Designing a minibinder against a fungal beta/gamma crystallin domain protein

The target is a Streptomyces killer toxin-like beta/gamma crystallin domain-containing protein from Sordariomycetes, possibly just one domain of it.

Target sequence: MVRITAASVLAVAATYLQSVSAIKEIDLFSCFGDTQVGINKYFSLGTRAPTDSRVIFRCWADAGETNIDVGNVVTYNSGNNAGFLEYEPGDGWLYRHNFGKNVWNNTRNGKGWGAVVKIHIN

Starting binder sequence: MSKKELEKKIKKFEKGFKKNFPYYMKHLKKKVKKFEKSLKEGKDPEEVLDFLDDIIMFIEAYTDMVLEQLEILLEEKAKL

Structure prediction before any mutation:
């Protein structure tokens, strides 16, 4: 039996909080408009819900890892980043997809990603 | 949004488009080459259609990203 103390819980929480890095979501104008690298600098996800006529983009800057809840993912652009994302396509399982730099692909691999629930930028 | 903030966003969009459109075209060319290669190599029809779908989605996605920004800028200008 593992003894769990308040100090142990706080140490785990602090470790978890310390492992969450500076990665942050940025607005579309910053994502698109950084003229040095622009859209090719940042990681982005494109989504299109069944009721939407357009793909909507969300972008992230800086290295690190974050849990997210982004459904209806149809495309991603790795920009100048390598890393991985994790997704739940609706079969009850969690999958990891690794990516390298300068990739802009739709989500046809495995036929639909459903929701992306984590991104990790090296 | 103030007039000054709007002017800054317009300049940021213009600079961004000028710089990132060549990167968009580079990716599009790569996707077109993959599609052409799949046809030349006689890949399964489903795989060939996947490459075509990748091209279509890519064009739609970039276009939608540009349109969203333009609509925001136009809406804010109309408020001034």
């Amino acid at each position: 039996m593992v003894r769990i103390t308040a100090a142990s819980v706080l140490a785990v929480a602090a470790t978890y909080l310390q492992s969450v890095s500076a990665i942050k979501e940025i607005d579309l104008f910053s994502c698109f408009g950084d003229t040095q690298v622009g859209i090719n600098k940042y990681f982005s996800l494109g989504t299109r819900a069944p009721t939407d006529s357009r793909v909507i983009f969300r972008c992230w800057a800086d290295a690190g890892e974050t849990n997210i809840d982004v459904g209806n993912v149809v495309t991603y652009n790795s920009g100048n980043n390598a890393g991985f994302l994790e997704y739940e396509p609706g079969d009850g399982w969690l999958y990891r997809h690794n990516f390298g730099k300068n990739v802009w692909n739709n989500t046809r691999n495995g036929k639909g990603w459903g929701a992306v629930v984590k991104i990790h930028i090296n | 949004m103030s007039k000054k903030e709007l002017e800054k966003k317009i300049k940021k969009f213009e600079k961004g488009f000028k710089k990132n459109f060549p990167y968009y075209m580079k990716h599009l060319k790569k996707k077109v080459k993959k599609f052409e290669k799949s046809l030349k190599e006689g890949k399964d029809p489903e795989e060939v259609l996947d490459f075509l779908d990748d091209i279509i989605m890519f064009i739609e996605a970039y276009t939608d990203m540009v349109l969203e920004q333009l609509e925001i800028l136009l809406e804010e200008k109309a408020k001034l």

Every structure and binding outcome here comes from computation rather than experiment.

The first design makes the substitutions N20->S + D53->E, and is predicted to match the current lead, which for now is the starting binder. N20, in the binder's first helix, hydrogen-bonds to the backbone of target F32. The smaller serine gives up that bond and rests against target F32 and I39. In the second helix, position 53 goes from having no stable contact to grazing target G110. The trade appears even, and neither substitution is kept.

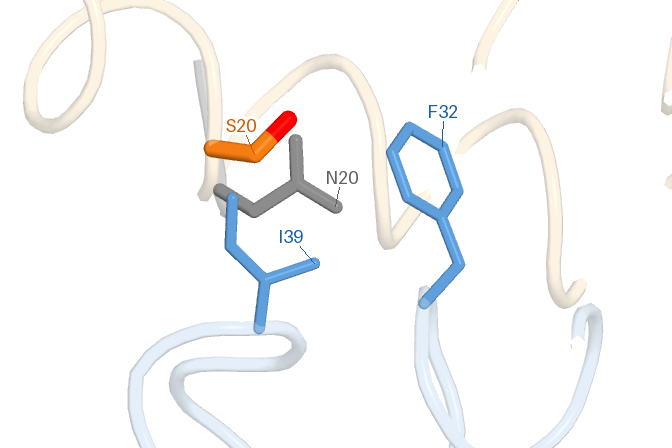
N20->S near target F32 and I39, with the old side chain in gray, the new one in orange and target residues in blue. Dashes in these pictures mark polar contacts in a single prediction; the text goes by what most predictions agree on, which may be fewer bonds.

Predicted affinity for the N20->Y + Y62->K variant goes down. The tyrosine at 20 lies against target G38 and W104, without the bond to F32. Position 62, in the second helix, only brushes the target with either side chain. The binder shifts, and its Y23 leaves target N40. A large ring at 20 may be hard to accommodate, though the new charge at 62 could also be responsible.

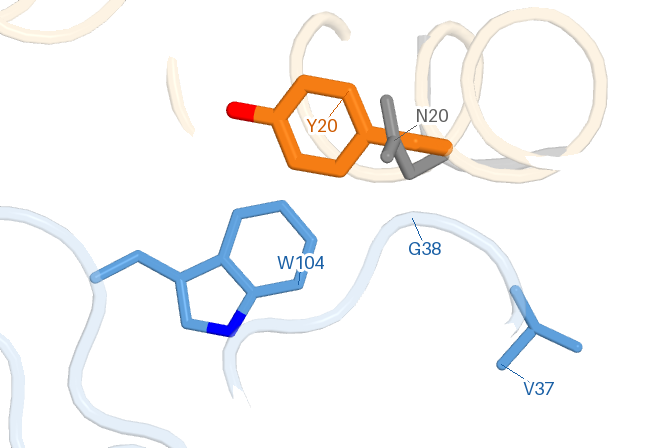
N20->Y with target V37, G38 and W104, the old binder superimposed on the new pose.

Next is D50->E + D64->P + M65->E + Q69->E, a large predicted regression from the current lead. No reliable complex emerges, so only the old contacts can guide us. D50 touches target R108, D64 bonds to the backbone of target V55, and M65 and Q69 cover target L28, F29, F32 and F57. Proline tends to break a helix, and glutamates are costly to bury against such hydrophobic residues. Either effect could be enough.

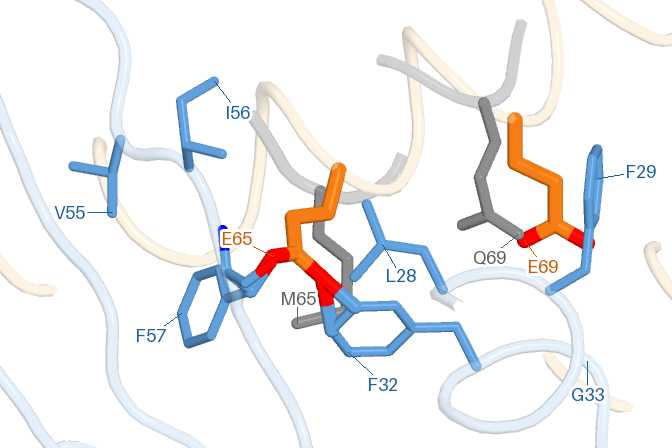
M65->E and Q69->E with target L28, F29, F32 and F57.

With D54->E + E60->L + E68->R + L73->F, predicted binding deteriorates relative to the current lead. Binder D54 and E60 form salt bridges with target R108 and R48 respectively, and both bridges go: the longer E54 meets target N109, and leucine has no charge to offer. R68 is only marginally in touch with target L28 and R54, while F73 keeps the contact with target F29. The pose moves, plausibly because the binder complements the target's arginines less well.

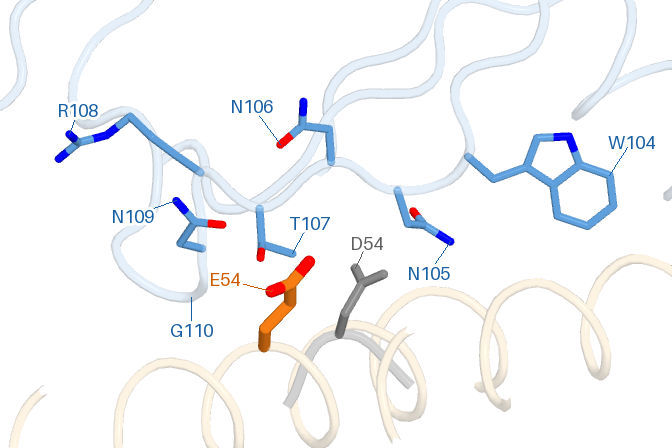
D54->E beside the target stretch from W104 to G110, including R108 and N109.

If F13->Y + D50->E + E60->V + Q69->K goes ahead, the current lead is expected to remain by far the better binder. The variant cannot be placed on the target with confidence. In the lead, F13 has no stable target contact and D50 touches target R108. Valine at 60 rules out the salt bridge to target R48, and lysine at 69 would bring a charge to target L28 and F29. These last two are reasonable suspects, but neither is tested alone.

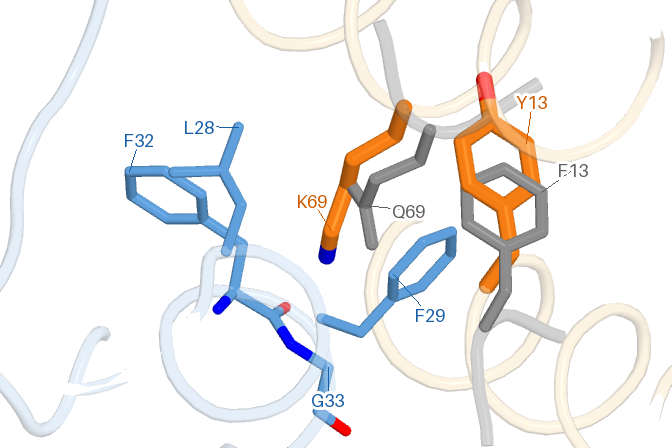
Q69->K and F13->Y with target L28, F29, F32 and G33.

Predicted affinity for the F58->H + Y62->F variant goes up. Histidine at 58, in the second helix, keeps a flat ring against target W104 and adds a hydrogen bond to target N106, which phenylalanine cannot make. Position 62 loses its hydroxyl and now skims target F32 as well as W104. Binder Y24 also reaches that tryptophan. The pair seems to match polarity to its surroundings better, though the credit cannot be divided. Both substitutions are carried forward in the new lead.

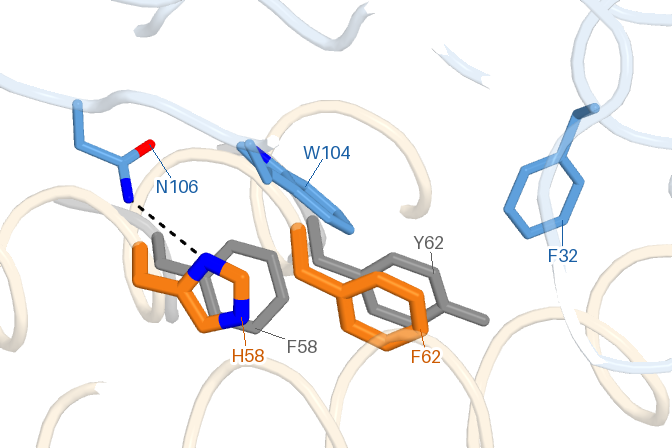
F58->H and Y62->F with target F32, W104 and N106.

The design G16->Y + H27->V is a steep step down in modelled binding. H27, in the first helix, hydrogen-bonds to target N102 and lies along V103 and W104, whereas valine hardly reaches W104. G16 sits close to target F32, G33 and T35. The tyrosine replacing it gains contact with F32, but binder F13 and F17 lose theirs. A ring inserted where there was no side chain may wedge the surfaces apart, adding to the loss of the histidine.

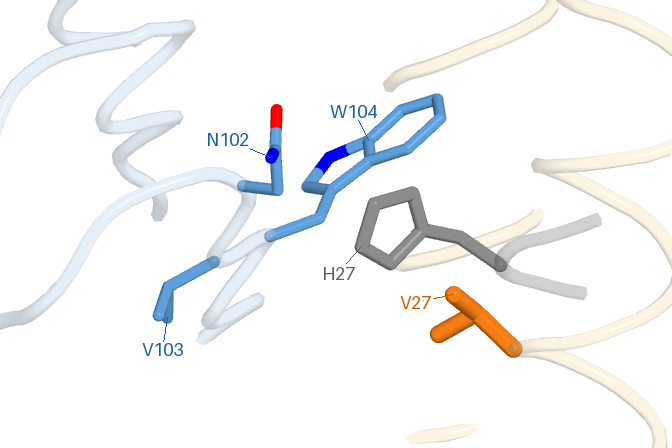
H27->V with target N102, V103 and W104.

For K9->D + K12->Q + F13->I + M57->L, computed binding weakens. The three substitutions in the first helix all thin out the interface: D9 no longer reaches target F29, Q12 keeps target G33 but loses F29 and the bond to S30, and I13 keeps F29 but loses F32. Leucine at 57 touches target V74 and N106 as methionine does, although binder H58 loses its bond to N106. Poorer coverage of the two target phenylalanines is a likely contributor.

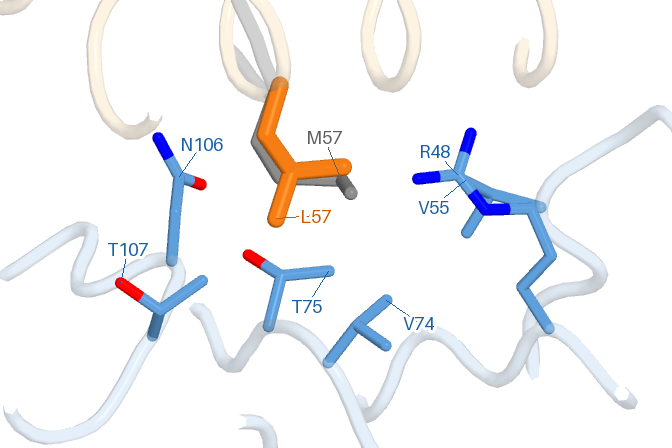
M57->L with target V74, N106 and neighbouring residues.

Should K31->V + D50->S + F62->L + L67->E go ahead, the current lead is predicted to stay far in front. No dependable binding arrangement is found. Valine cannot reproduce the hydrogen bond from binder K31 to the backbone of target W104. The other substitutions alter the contact of D50 with target G110, the light touch of F62 on target F32 and W104, and the contact of L67 with target R54. Without new contacts to inspect, the cause stays open.

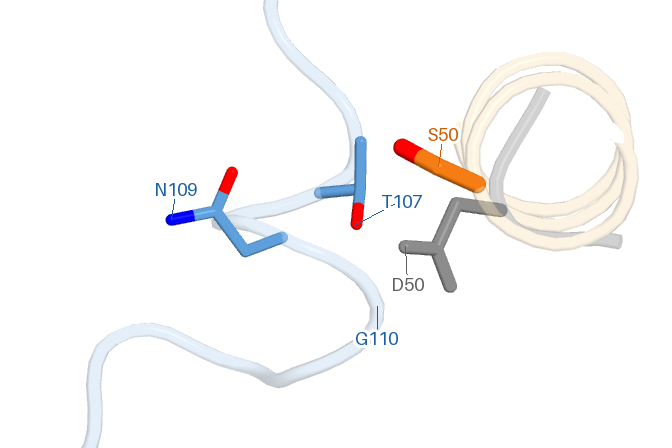
D50->S with target T107, N109 and G110, the variant superimposed on the earlier design's pose.

Predicted affinity for F13->I + H27->I + H58->Q + E68->F drops sharply. Q58 preserves both the contact with target W104 and the bond to N106, and F68 touches target L28 and I56 as the glutamate does. The visible losses are in the first helix. I13 misses target F32, I27 retains only target W104, and binder F17 and N20 also come away from F32. Branched aliphatic side chains seem to be poor stand-ins for the rings at 13 and 27.

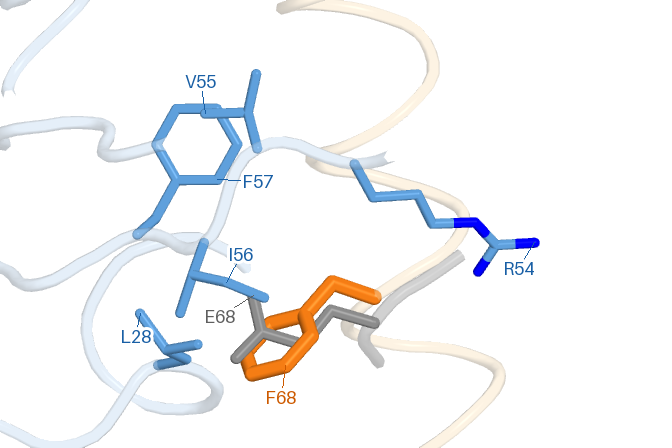
E68->F with target L28, I56 and nearby residues.

The N20->H + Y23->R + F62->L + I72->V design is a major regression in predicted binding. Binder Y23 spans target I39, N40 and W104 and bonds to N77 and N102; arginine keeps only W104. H20 holds on to target N40 but loses F32, L62 merely grazes target N105, and the shorter V72 falls away from target F29. The binder slides, making new contacts around target G110 that apparently cannot make up for uncovering F29 and F32.

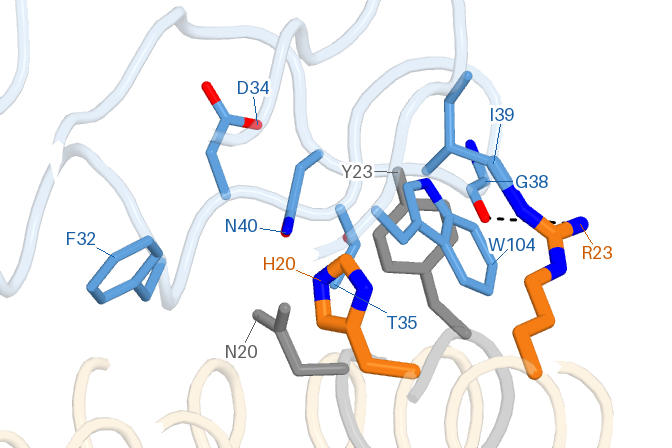
Y23->R and N20->H with target F32, I39, N40 and W104.

With Q69->L + L73->D, modelled binding deteriorates badly. Both positions lie late in the second helix. Leucine at 69 still meets target F29 and F32 but loses L28. At 73, a leucine resting on target F29 becomes an aspartate with only a faint contact to target R54. The pose changes, and binder F13 and F17 part from target F32. A short, charged side chain is a poor partner for an aromatic ring, so D73 is the more natural suspect.

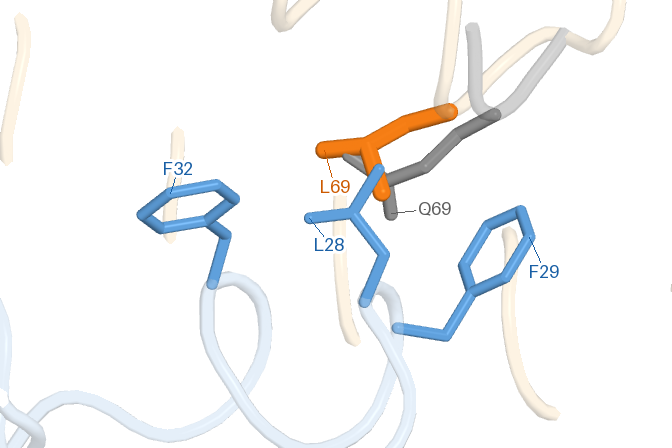
Q69->L with target L28, F29 and F32.

If F13->M + F17->I + D54->G + E68->K is adopted, the current lead is expected to bind much better than the result. M13 loses target F29 and scarcely meets F32, although I17 still touches F32. G54 retains a backbone hydrogen bond to target N106 but gives up the side-chain bond and the contact with T107. K68 keeps target L28 and loses I56. The damage is probably spread across both helices, and glycine may also loosen the second one.

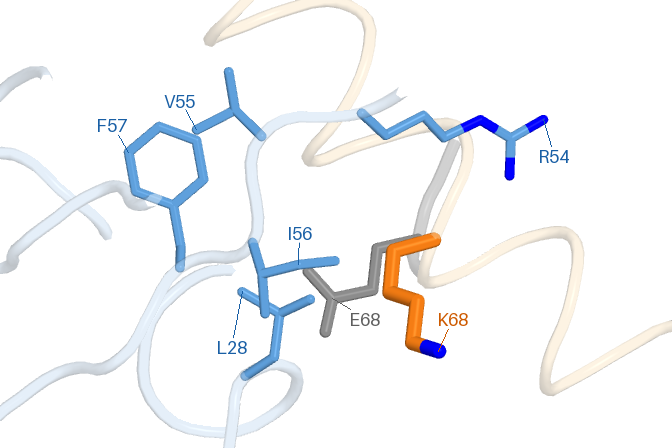
E68->K with target L28, R54 and I56.

Predicted affinity for the K12->E + N20->S + Q69->N + I72->L variant rises. E12 stays on target F29 and exchanges G33 and S30 for T35. S20 gives up target F32 and N40 to sit against I39 and bond to its backbone, while binder K19 gains target Q36 and V37. N69 and L72 keep their predecessors' partners on the target: L28, F29 and F32 for the former, F29 for the latter. The first helix may now fit the target's loop better, but S20 brought no gain alongside E53, so it cannot simply take the credit. All four substitutions are carried forward in the new lead.

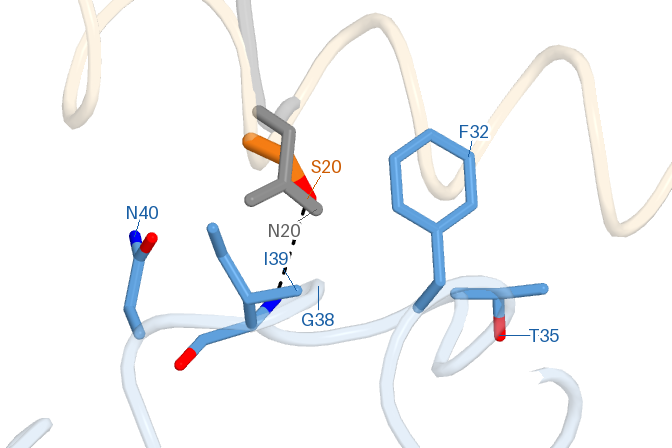
N20->S with target F32, T35, G38, I39 and N40.

The pair E12->H + D64->Q gives a large computed regression from that lead. H12 loses target F29 and only skims G33 and T35, and binder F13 leaves F29 too. Q64 remains beside target R54 but loses both its contact with V55 and the hydrogen bond to that residue's backbone. A short acidic side chain probably suits this spot, where it can accept a backbone bond next to an arginine, though either substitution could drive the decline.

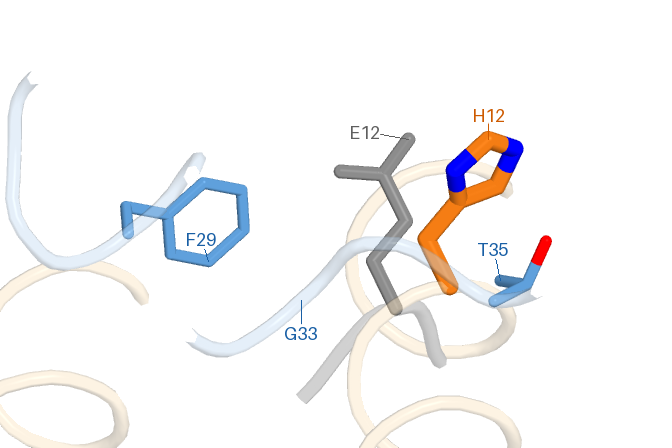
E12->H with target F29, G33 and T35.

For F17->Y + Y24->L, predicted binding falls a long way. Leucine at 24 still touches target W104, but tyrosine at 17 keeps only a slight contact with target F32, and binder E12 and F13 lose target F29. The added hydroxyl may not fit a snug hydrophobic site, or the smaller residue at 24 may support the helix less well. Even chemically modest substitutions can be accompanied by losses a turn away.

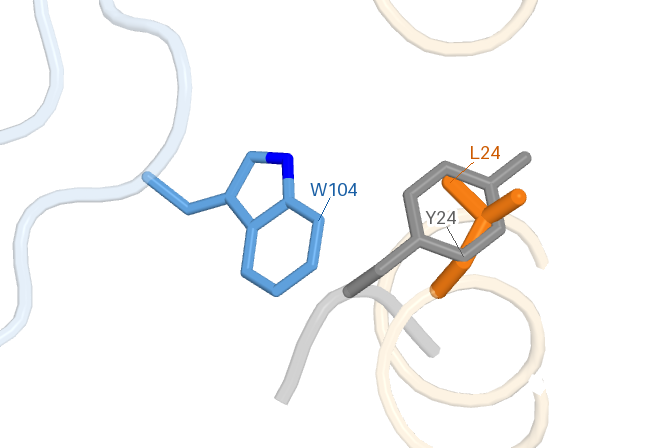
Y24->L with target W104.

With K19->G + Y23->N in place, the current lead is expected to be roughly matched. Glycine gives up target Q36 and V37 and lies loosely near T35, G38 and I39. Asparagine covers much less than tyrosine, but keeps target I39 and bonds to N102, while binder H27 also gains a bond to N102. These polar contacts may offset the lost surface, which suggests that a ring at 23 is not essential. The lead is unchanged.

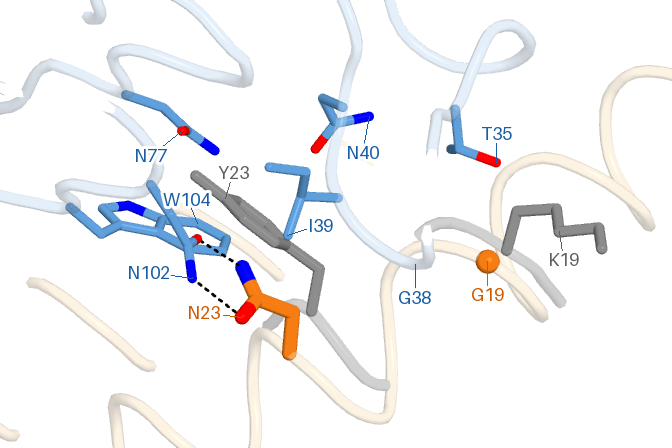
Y23->N and K19->G with target T35, G38, I39, N40, N77, N102 and W104.

Predicted affinity for E12->Y + Y23->Q + H58->W + A61->I goes down steeply. Y12 loses target F29 and T35, and Q23 retains only target W104. The larger residues in the second helix add contacts: W58 reaches target N105 as well as W104, and I61 reaches target V74 and T75 as well as F57. Yet the binder shifts, and its F13 loses target F29 and F32. Extra bulk in the middle of the interface may lever the first helix away.

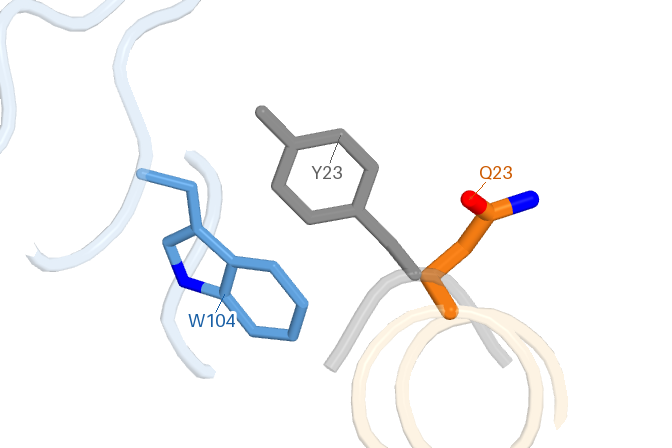
Y23->Q with target W104, the old binder superimposed on the new pose.

The design G16->Q + F17->V + M57->Y + A61->F is a severe predicted regression, with no trustworthy model of the complex. In the lead, G16 lies close to the target loop around G33, F17 rests on target F32, M57 touches target V74 and N106, and A61 faces target F57. Three of these positions grow while position 17 loses its ring, so crowding together with lost hydrophobic contact is a plausible explanation.

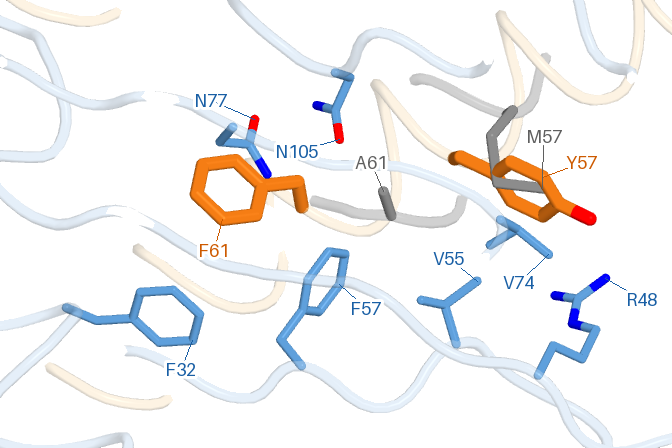
M57->Y and A61->F with target F57, V74 and surrounding residues.

The best design overall is therefore the starting binder with K12->E + N20->S + F58->H + Y62->F + Q69->N + I72->L. It is predicted to bind better than the start, with a confidently modelled interface.

Final binder sequence: MSKKELEKKIKEFEKGFKKSFPYYMKHLKKKVKKFEKSLKEGKDPEEVLDFLDDIIMHIEAFTDMVLENLELLLEEKAKL

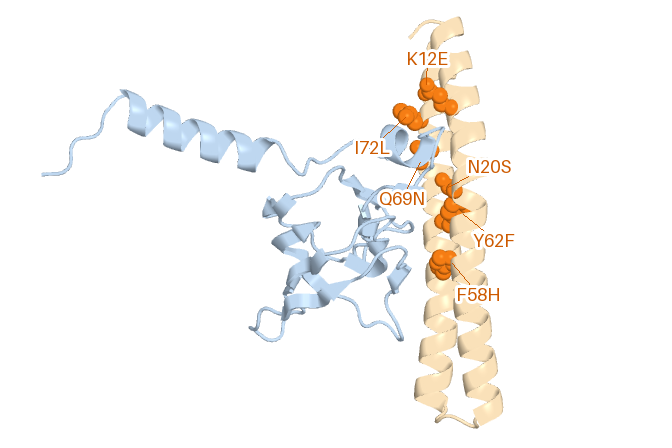
The whole final complex, with the target in pale blue, the binder in pale orange and side chains that differ from the start as orange spheres.

Since every design changes several residues, the preferences at single positions are inferences. The predictions favor, above all, keeping target L28, F29, F32 and F57 covered. The binder does this with phenylalanines at 13, 17 and 62, methionine at 65, leucines at 72 and 73, and a neutral amide at 69. Close approaches seem to need small side chains: glycine at 16, serine or asparagine at 20, and alanine at 61.

Around target W104 and its neighbouring asparagines, the predictions favor side chains that combine a flat face with hydrogen bonding, as in binder Y23, Y24, H27 and H58, although asparagine is tolerated at 23 alongside glycine at 19. Binder K31 adds a bond to the tryptophan's backbone. Along the second helix, acidic residues suit the target's arginines: D50, D53 and D54 near R108, E60 with R48, and D64 and E71 by R54, with D54 and D64 also supplying hydrogen bonds.

What the predictions disfavor is added bulk at binder positions 16, 20 and 61, replacement of the rings at 13, 17 and 27, new charges at 65, 69 and 73, proline within the second helix, and removal of that helix's acidic contacts. Contacts gained elsewhere are not expected to pay for pulling the binder off target F29 and F32.